# Minibinder Edits Against the Mini-Circle Protein

The target is the mini-circle protein from Actinomycetes, possibly a single domain of it.

Target sequence: MTTERVVGYDGNWVKPEDDPRATESPDGELATIRLYLTNYRLTLDLKCQGLTPEQLAARSVPPSTMSLLGLVRHMAQVEHGWFRRSLQGLHDEARPYWSDENKDLDFDGAVADAAVVEDAFASWREQIASADRWLDELPDLGAFVVMPGGDRYTVRDILIHMVEEYARHAGHADLLRECIDGRTGQ

Starting binder: VNVNRFSSSQLIDAMYELADYAPEGQEILRRLREAYDYYSELQGPRDGYSGGDMEDFDNNPFFRRAVRRFARELIEAVDDDDAVERAFR

This is the structural model for those sequences.
């Protein structure tokens, strides 16, 4: 038995007046990247709203073990890894949801528990705030960062990857949410 | 050698073959393993990585580019053209 589909507001997740996502077209490379990054962060947050801990932890698209709660924990870890460890050179800083014993702890630890849910969103929002404070310093997008092992990438390359990471997981979140309660929309 | 013609697995195999043909070869391999450890921590199995050895981590774009860069570095360091040819046959 499948969940009945619920179509949003002309294909949008929320009414225009309730949509926190930016609609202006900024000028400049960093402003453009930040527009997409911010809007995807908001999109993932919107896809998680109004759900119980059980629904957030649900692996609603078998055989995948992904859940919406797992994606929030995953994005907290991805934000930390790229912004703090890679871009800011804090290579030894502890990862939010990782261990030598379980490299999928972000998803495997996403259990139906109110405290786990609260921790996941707090961790994710903390990493977003940290990343945004760094971006507010207007980093040089053409500068190289040196990765462990001596490889290097431009700041631009890593920021585009952050957008890529969010876009892919927003697609996963779309299907996860649809299979939880039938709700669809951008 | 056009490293873009080969998979990460093929390049890593060739690099293990060639590492002792240049004094910096083992250090290049150590740096590659360090890069693998780092990227696998950032983008674990659910980003398309199946889990397992470094040779199976071909679908990570950052690691894939690192492998090609380190492979070029090692090939340039090896003065033995026959050894390079054998590693890529």
């Amino acid at each position: 038995m499948t969940t009945e589909r619920v179509v949003g507001y002309d294909g949008n997740w929320v009414k225009p007046e309730d949509d926190p996502r930016a609609t202006e077209s900024p000028d400049g490379e960093l402003a453009t990247i930040r527009l997409y990054l911010t809007n995807y962060r908001l999109t993932l947050d919107l896809k998680c709203q109004g759900l119980t801990p059980e629904q957030l932890a649900a692996r609603s698209v078998p055989p995948s073990t992904m859940s919406l709660l797992g994606l929030v924990r995953h994005m907290a870890q991805v934000e930390h890894g790229w912004f703090r460890r890679s871009l800011q050179g804090l290579h030894d800083e502890a990862r939010p949801y990782w261990s030598d014993e379980n490299k999928d702890l972000d998803f495997d630890g996403a259990v139906a528990d109110a405290a786990v849910v609260e921790d996941a969103f707090a961790s994710w929002r903390e990493q977003i705030a940290s990343a945004d404070r760094w971006l507010d310093e207007l980093p040089d997008l053409g500068a190289f960062v040196v990765m462990p092992g001596g490889d290097r990438y431009t700041v631009r390359d890593i920021l585009i990857h952050m957008v890529e990471e969010y876009a892919r997981h927003a697609g996963h979140a779309d299907l996860l949410r649809e299979c939880i309660d039938g709700r669809t929309g951008q | 050698v056009n490293v873009n013609r080969f998979s990460s697995s093929q390049l890593i195999d060739a690099m293990y073959e060639l590492a002792d043909y240049a004094p910096e070869g083992q250090e290049i391999l150590r740096r590659l393993r360090e890069a693998y450890d780092y990227y696998s921590e950032l983008q674990g199995p659910r980003d398309g990585y199946s889990g397992g050895d470094m040779e199976d981590f071909d679908n990570n774009p950052f690691f894939r580019r690192a492998v090609r860069r380190f492979a070029r570095e090692l090939i340039e360091a090896v003065d033995d053209d026959d050894a390079v040819e054998r590693a890529f046959r």

Structures and outcomes here are computed, not measured: each effect is read from a predicted complex and scored at its interface.

## 1. Trial 1: E41D/R46E/R69F/F70Y

The edits are E41D, R46E, R69F and F70Y. Together they score below the starting design, which remains the best design so far. In that design, helix 2 residue E41 forms salt bridges with target R85 and R95, loop residue R46 pairs with target D104 and D108, and helix 3 residue R69 pairs with target D151. F70, also on helix 3, only grazes the target. The variant yields no dependable pose, so its new contacts cannot be read. One plausible factor is charge: R46E puts a negative side chain where the target is already acidic. The four effects cannot be separated.

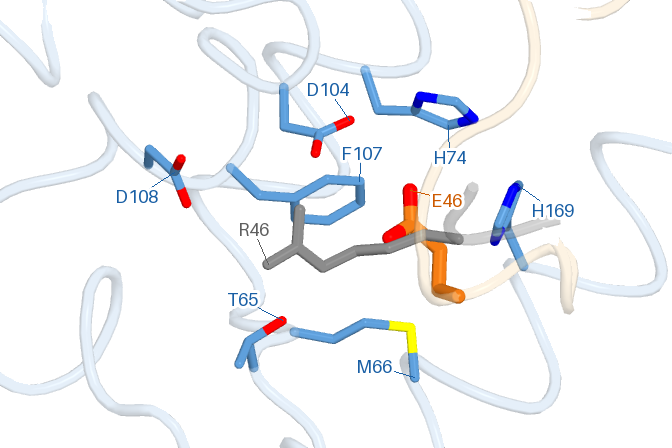
Close-up of R46E, with the old side chain in gray, the new one in orange and target residues, including D104, F107 and D108, in blue. Only one of the repeated predictions is pictured each time, with dashes for its possible hydrogen bonds; the description keeps to bonds found in a majority of the models.

## 2. Trial 2: Y38F

Y38F scores above the best design so far and replaces it. Y38 sits on helix 2, packing against target R85, M147 and P148 and hydrogen bonding to S86. F38 gives up those hydrogen bonds, keeps the packing and adds target G81 and W82. The likely reason is that a purely hydrophobic ring suits this largely nonpolar patch better than one carrying a hydroxyl. The pose also shifts: binder L42 gains target Q77, and P45 gains M66 and F107, while Y39 loses its hydrogen bond to D151 and Q43 loses its own to H161.

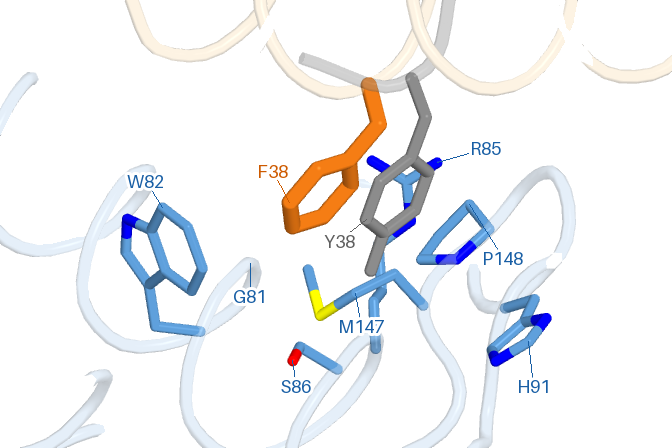
Close-up of Y38F beside target residues W82, R85, S86, M147 and P148.

## 3. Trial 3: R46S

R46S scores level with the best design so far, which is kept. In the current pose, loop residue R46 packs on target K103 and D104 and forms a salt bridge with D104, and its backbone hydrogen bonds to D104 as well. S46 has none of these contacts and rests on target M66 instead, while neighboring P45 loses M66. Losing a salt bridge at so little predicted cost suggests that it contributes little, perhaps because it is exposed to water.

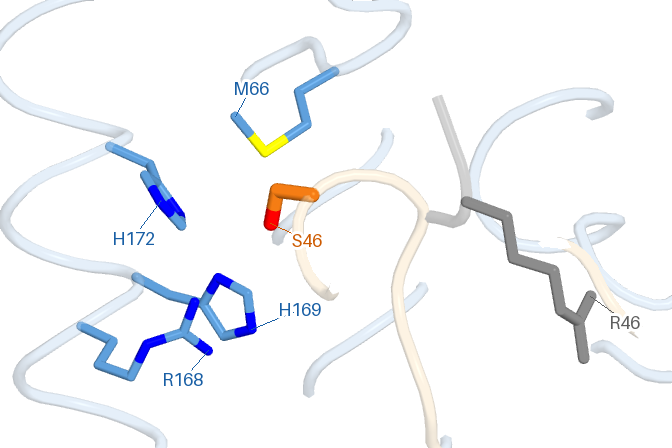
Close-up of R46S near target residues M66, R168, H169 and H172, with the old binder laid onto the new pose.

## 4. Trial 4: E41Q/P45L/F62G/F70Y

This trial combines E41Q, P45L, F62G and F70Y. Predicted affinity falls far below that of the best design so far, which stands. Before the edits, E41 pairs with target R85 and R95, P45 packs on M66 and F107, and helix 3 residue F62 packs on W82, Y153 and H161. F70 has only marginal contact. No reliable pose emerges afterward. F62G removes an entire aromatic side chain from a cluster of target rings, a plausible contributor, but the trial does not isolate it from the other three edits.

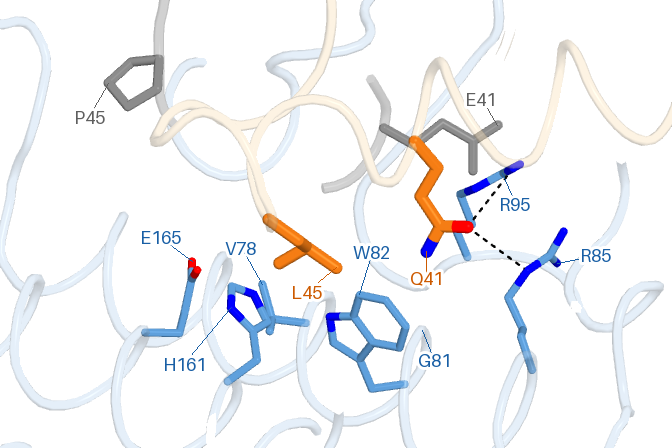
Close-up of E41Q and P45L near target residues W82, R85, R95, H161 and E165.

## 5. Trial 5: E34I/R69Q

E34I and R69Q together score above the best design so far, and both are carried forward. On helix 2, E34 packs on target P148 and G149, and I34 touches the same two residues. On helix 3, R69 has a salt bridge with target D151; Q69 still packs there and now hydrogen bonds to the backbone of R152. Elsewhere, binder Y39 regains its hydrogen bond to D151, and A66 packs on D151 while its backbone hydrogen bonds to Y153. A greasy side chain probably suits P148 better than a charged one, though the gain belongs to the pair.

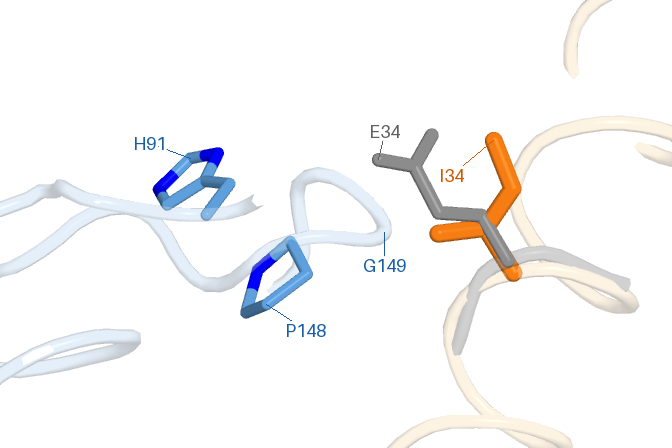
Close-up of E34I beside target residues H91, P148 and G149.

## 6. Trial 6: Q43F/R46S

Q43F and R46S leave the score essentially unchanged, so the best design so far stays. Both positions are in the loop after helix 2, and neither has much hold on the target beforehand: Q43 grazes H74, and R46 has no lasting contact. F43 packs on target W82 and H161, while S46 hydrogen bonds to T65 and D104 and packs on F107. There are costs too. Binder F38 loses G81 and W82, P45 trades F107 for D104, and D47 comes near E165, which has the same charge. Gains and losses may simply cancel.

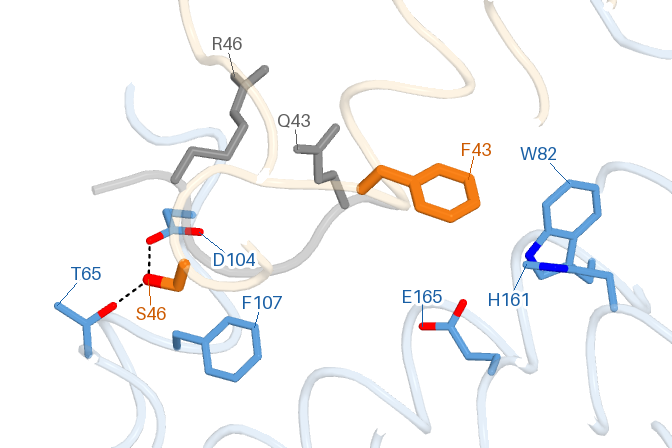
Close-up of R46S and Q43F near target residues T65, W82, D104, F107, H161 and E165, with the old binder laid onto the new pose.

## 7. Trial 7: R46S

R46S, now alone in the updated design, again makes no clear difference, and the best design so far is unchanged. R46 has no steady partner in this pose, and S46 gains only packing on target M66. Replacing an idle side chain with a small polar one would be expected to change little.

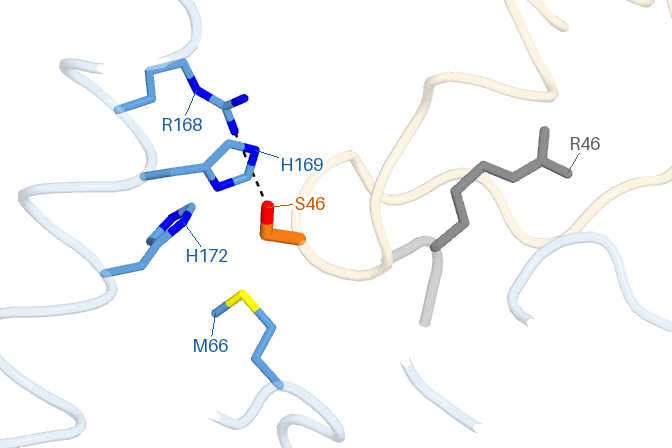
Close-up of R46S near target residues M66, R168, H169 and H172, with the old binder laid onto the new pose.

## 8. Trial 8: A22S/R46S

With A22S added to R46S, the score is still about even, and the best design so far remains. Residue 22 lies in a loop and has no steady target contact as either alanine or serine. S46 packs on target M66, as it does without A22S. An edit away from the interface has little obvious means of changing it.

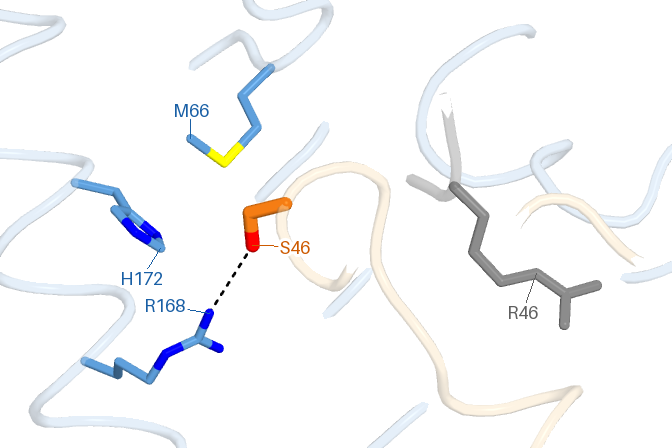
Close-up of R46S near target residues M66, R168 and H172, with the old binder laid onto the new pose.

## 9. Trial 9: I34L/A35L/F38I/L42Q

The edits I34L, A35L, F38I and L42Q all fall on helix 2. The result scores far below the best design so far, which is retained. Beforehand, I34 packs on target P148 and G149, F38 on G81, W82, R85, M147 and P148, and L42 on Q77, G81 and W82; A35 only skims G149 and D151. Afterward the pose is not trustworthy. L42Q places a polar group against W82, which may hurt, but four simultaneous changes on one helix leave the cause open.

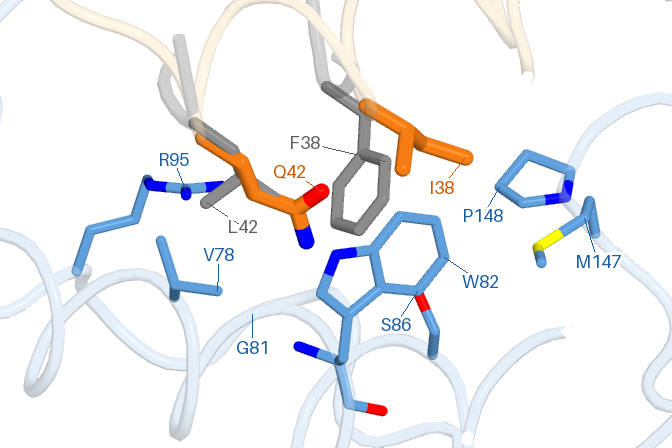
Close-up of L42Q and F38I near target residues G81, W82, S86, M147 and P148.

## 10. Trial 10: R46N/R65K

R46N and R65K give a score on par with the best design so far, which stays in place. N46 picks up packing on target M66, where R46 had no steady contact. On helix 3, K65 keeps both of R65's interactions: packing on target Y153 and a salt bridge with D157. Positive charge is probably what matters most at 65, since lysine preserves it.

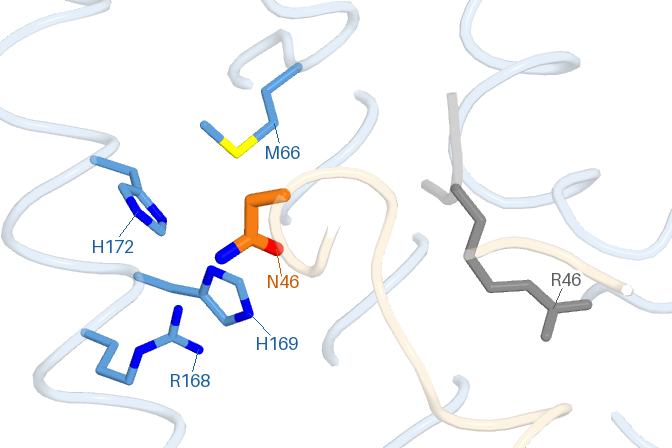
Close-up of R46N near target residues M66, R168, H169 and H172, with the old binder laid onto the new pose.

## 11. Trial 11: I34V/E41Q/G44E/P45S

I34V, E41Q, G44E and P45S together send predicted affinity far below the best design so far, which is kept. This time the pose can be read. V34 still packs on target P148 and G149. Q41 hydrogen bonds to R85 and R95, where E41 had salt bridges, and S45 loses P45's contacts with M66 and F107. In the loop, E44 lands against target E165. F38 also loses G81, W82 and R85. Weaker charge pairing at 41 and repulsion at 44 could both contribute, but neither is isolated.

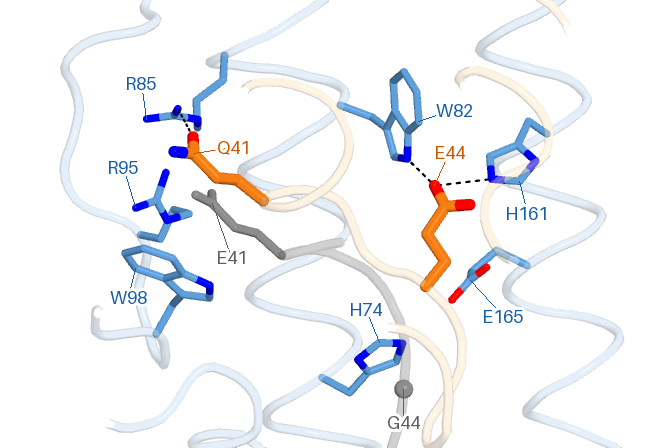
Close-up of E41Q and G44E near target residues R85, R95, W98, H161 and E165.

## 12. Trial 12: E41Q/P45S/R65Y/F70P

E41Q, P45S, R65Y and F70P are made together, and the outcome is far below the best design so far, which is not replaced. The edits affect E41's salt bridges with target R85 and R95, P45's packing on M66 and F107, R65's salt bridge with D157, and F70's packing on G149 and D151. No confident arrangement replaces them. Proline tends to disrupt helices, so F70P may be damaging helix 3 itself, although the other edits also remove useful chemistry.

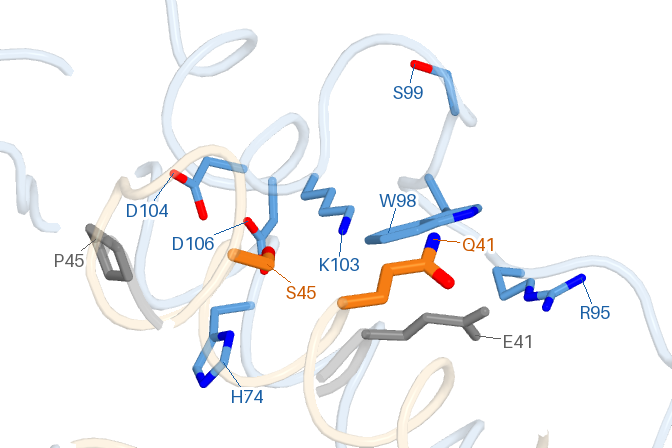
Close-up of E41Q and P45S near target residues R95, W98, K103 and D104, with the variant laid onto the earlier design's pose.

## 13. Trial 13: E41Y/R46E

For E41Y with R46E, the score drops far below that of the best design so far, which holds its place. E41 pairs with target R85 and R95 and packs on W98, whereas R46 has no steady contact to lose. The predicted pose is again unreliable. Tyrosine cannot supply the negative charge that the two arginines attract, which is a reasonable explanation, but R46E may add to the damage.

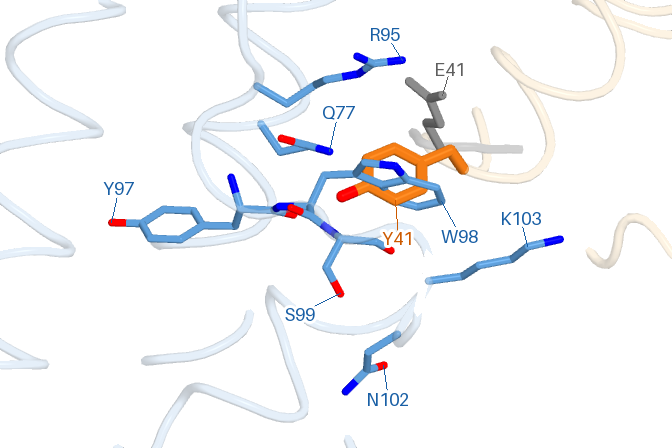
Close-up of E41Y near target residues Q77, R95, W98 and K103, with the variant laid onto the earlier design's pose.

## 14. Trial 14: D47E

D47E changes the score very little, leaving the best design so far as it was. This loop residue has no steady target contact as either aspartate or glutamate; the only noted change is that binder R46 now packs on target K103. The edit keeps the charge and adds little length, consistent with a neutral result.

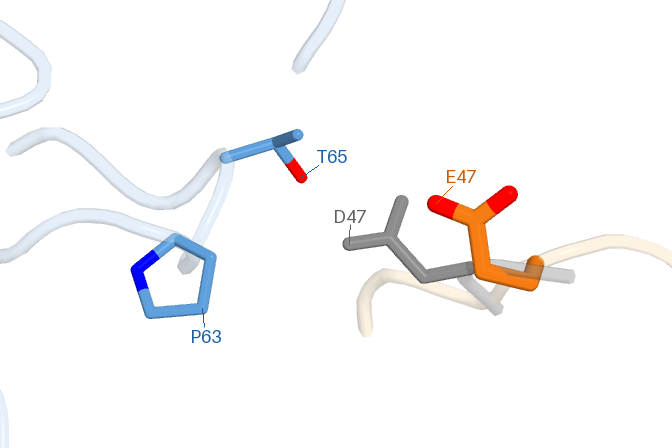
Close-up of D47E near target residues P63 and T65.

## 15. Trial 15: A66L

A66L, a single edit, scores far below the best design so far, which is retained. On helix 3, A66 packs on target D151, and its backbone hydrogen bonds to Y153. L66 still touches D151 but loses that hydrogen bond. Its neighbors suffer as well: Q69 loses D151 and the backbone of R152, and F70 loses G149. Leucine is probably too bulky for this close approach.

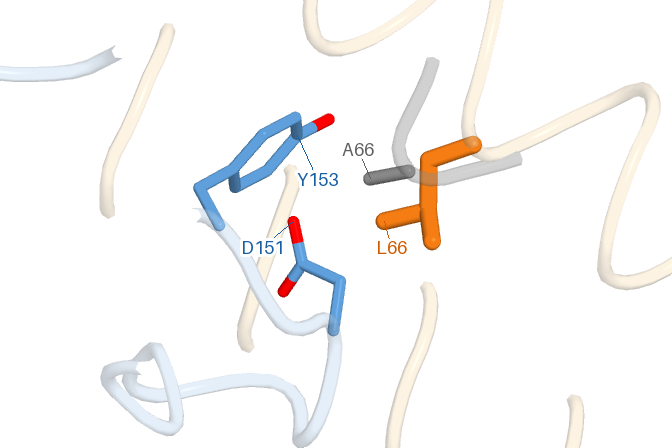
Close-up of A66L beside target residues D151 and Y153.

## 16. Trial 16: F38V/P45A/F62H/A66V

F38V, P45A, F62H and A66V bring a large drop in predicted affinity, and the best design so far stays. The first three shrink side chains that pack on the target: F38 against W82, M147 and P148 among others, P45 against M66 and F107, and F62 against W82, Y153 and H161. A66V instead adds bulk beside D151. The model finds no dependable pose. Lost hydrophobic contact is a likely factor, but no single edit can be blamed.

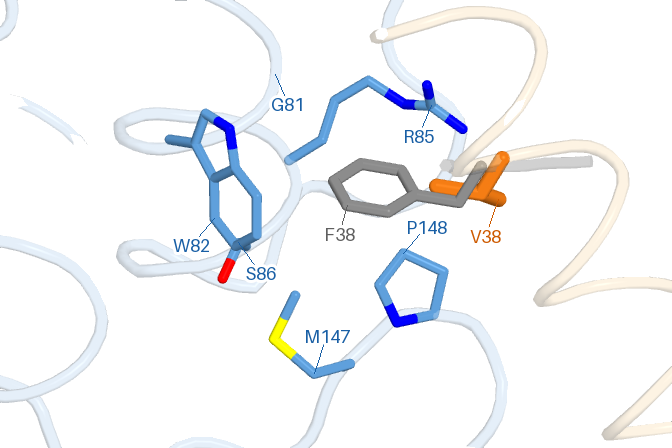
Close-up of F38V near target residues W82, R85, M147 and P148, with the variant laid onto the earlier design's pose.

## 17. Trial 17: Q43F/R46S/E55R/A66S

Q43F, R46S, E55R and A66S together score above the best design so far, and all four are carried forward. F43 packs on target W82 and H161; S46 hydrogen bonds to T65 and D104 and packs on F107. S66 keeps alanine's contacts and adds hydrogen bonds to D151 and Y153. Residue 55, in a loop, has no steady contact before or after. Because Q43F/R46S alone was neutral, the improvement seems to depend on the added edits. Serine's small, polar side chain makes A66S the likelier contributor, but it was not tested alone.

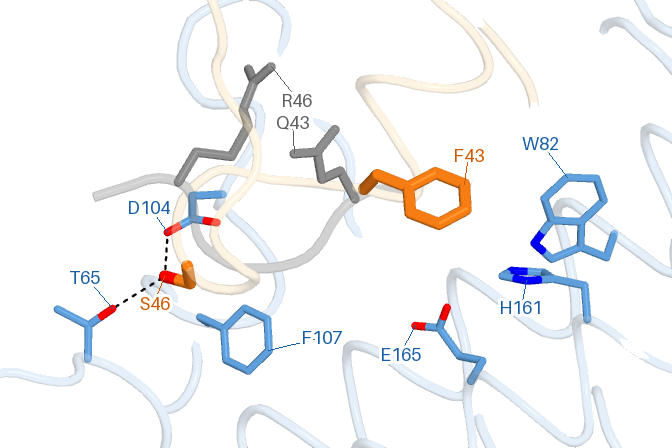
Close-up of R46S and Q43F near target residues T65, W82, D104, F107 and H161, with the old binder laid onto the new pose.

## 18. Trial 18: F62L

F62L scores below the best design so far, which remains in place. L62 keeps every contact listed for F62: packing on target W82, Y153 and H161, and a backbone hydrogen bond to Y153. The contacts therefore do not explain the decline. Leucine lacks an aromatic ring, which may matter among these target rings.

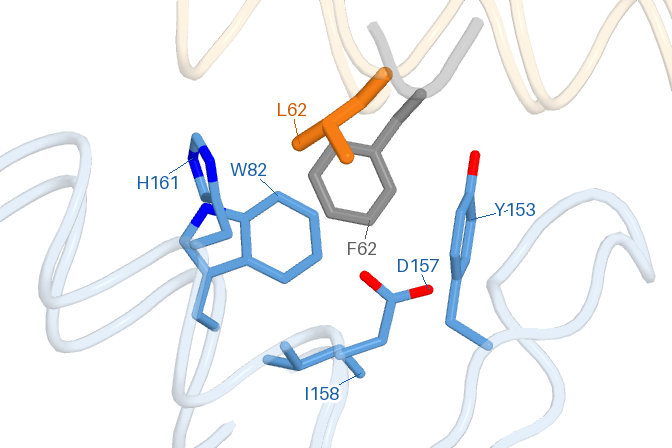
Close-up of F62L near target residues W82, Y153, D157, I158 and H161.

## The best design and what this target wants

The overall best design is the one reached in trial 17. It carries E34I, Y38F, Q43F, R46S, E55R, A66S and R69Q, and its predicted score is far above the start.

Best design: VNVNRFSSSQLIDAMYELADYAPEGQEILRRLRIAYDFYSELFGPSDGYSGGDMRDFDNNPFFRRSVRQFARELIEAVDDDDAVERAFR

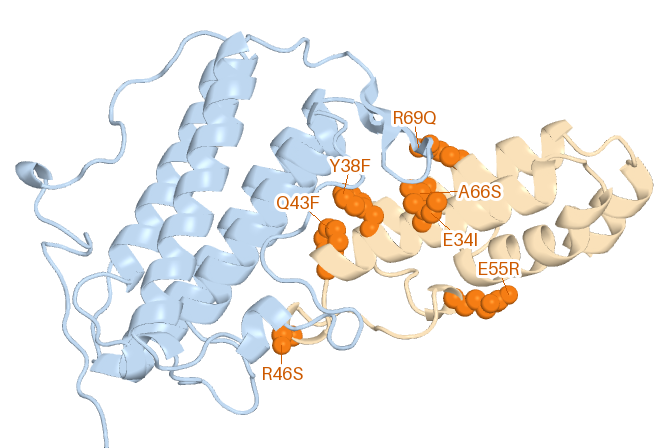
The whole final complex, with the target in pale blue, the binder in pale orange and the side chains that differ from the start as orange spheres.

The predictions favor a greasy face on helix 2. Position 38 wants phenylalanine against target W82, R85, M147 and P148: removing tyrosine's hydroxyl helped on its own, while isoleucine and valine appeared only in failing groups. Isoleucine at 34 suits P148 and G149, though its gain came alongside R69Q. Leucine at 42 covers G81 and W82.

Position 41 is best left as glutamate, facing target R85 and R95. Aspartate, glutamine and tyrosine all came with losses, but always in company, so the evidence is suggestive. Position 65 wants a positive charge near D157, and lysine appears to serve as well as arginine.

On helix 3, position 66 needs a small side chain beside D151 and Y153. Leucine alone was costly, whereas serine arrived with a gain. Position 62 favors phenylalanine, and glutamine at 69 is compatible with D151 and R152.

The loop is more forgiving in places. Serine or asparagine at 46 is tolerated, but glutamate there, close to acidic D104, appeared only in losing groups. Proline at 45 is the safer choice, since every group replacing it failed. It also seems wise to avoid a negative charge at 44, near E165, and proline at 70 within helix 3, although neither was tested alone.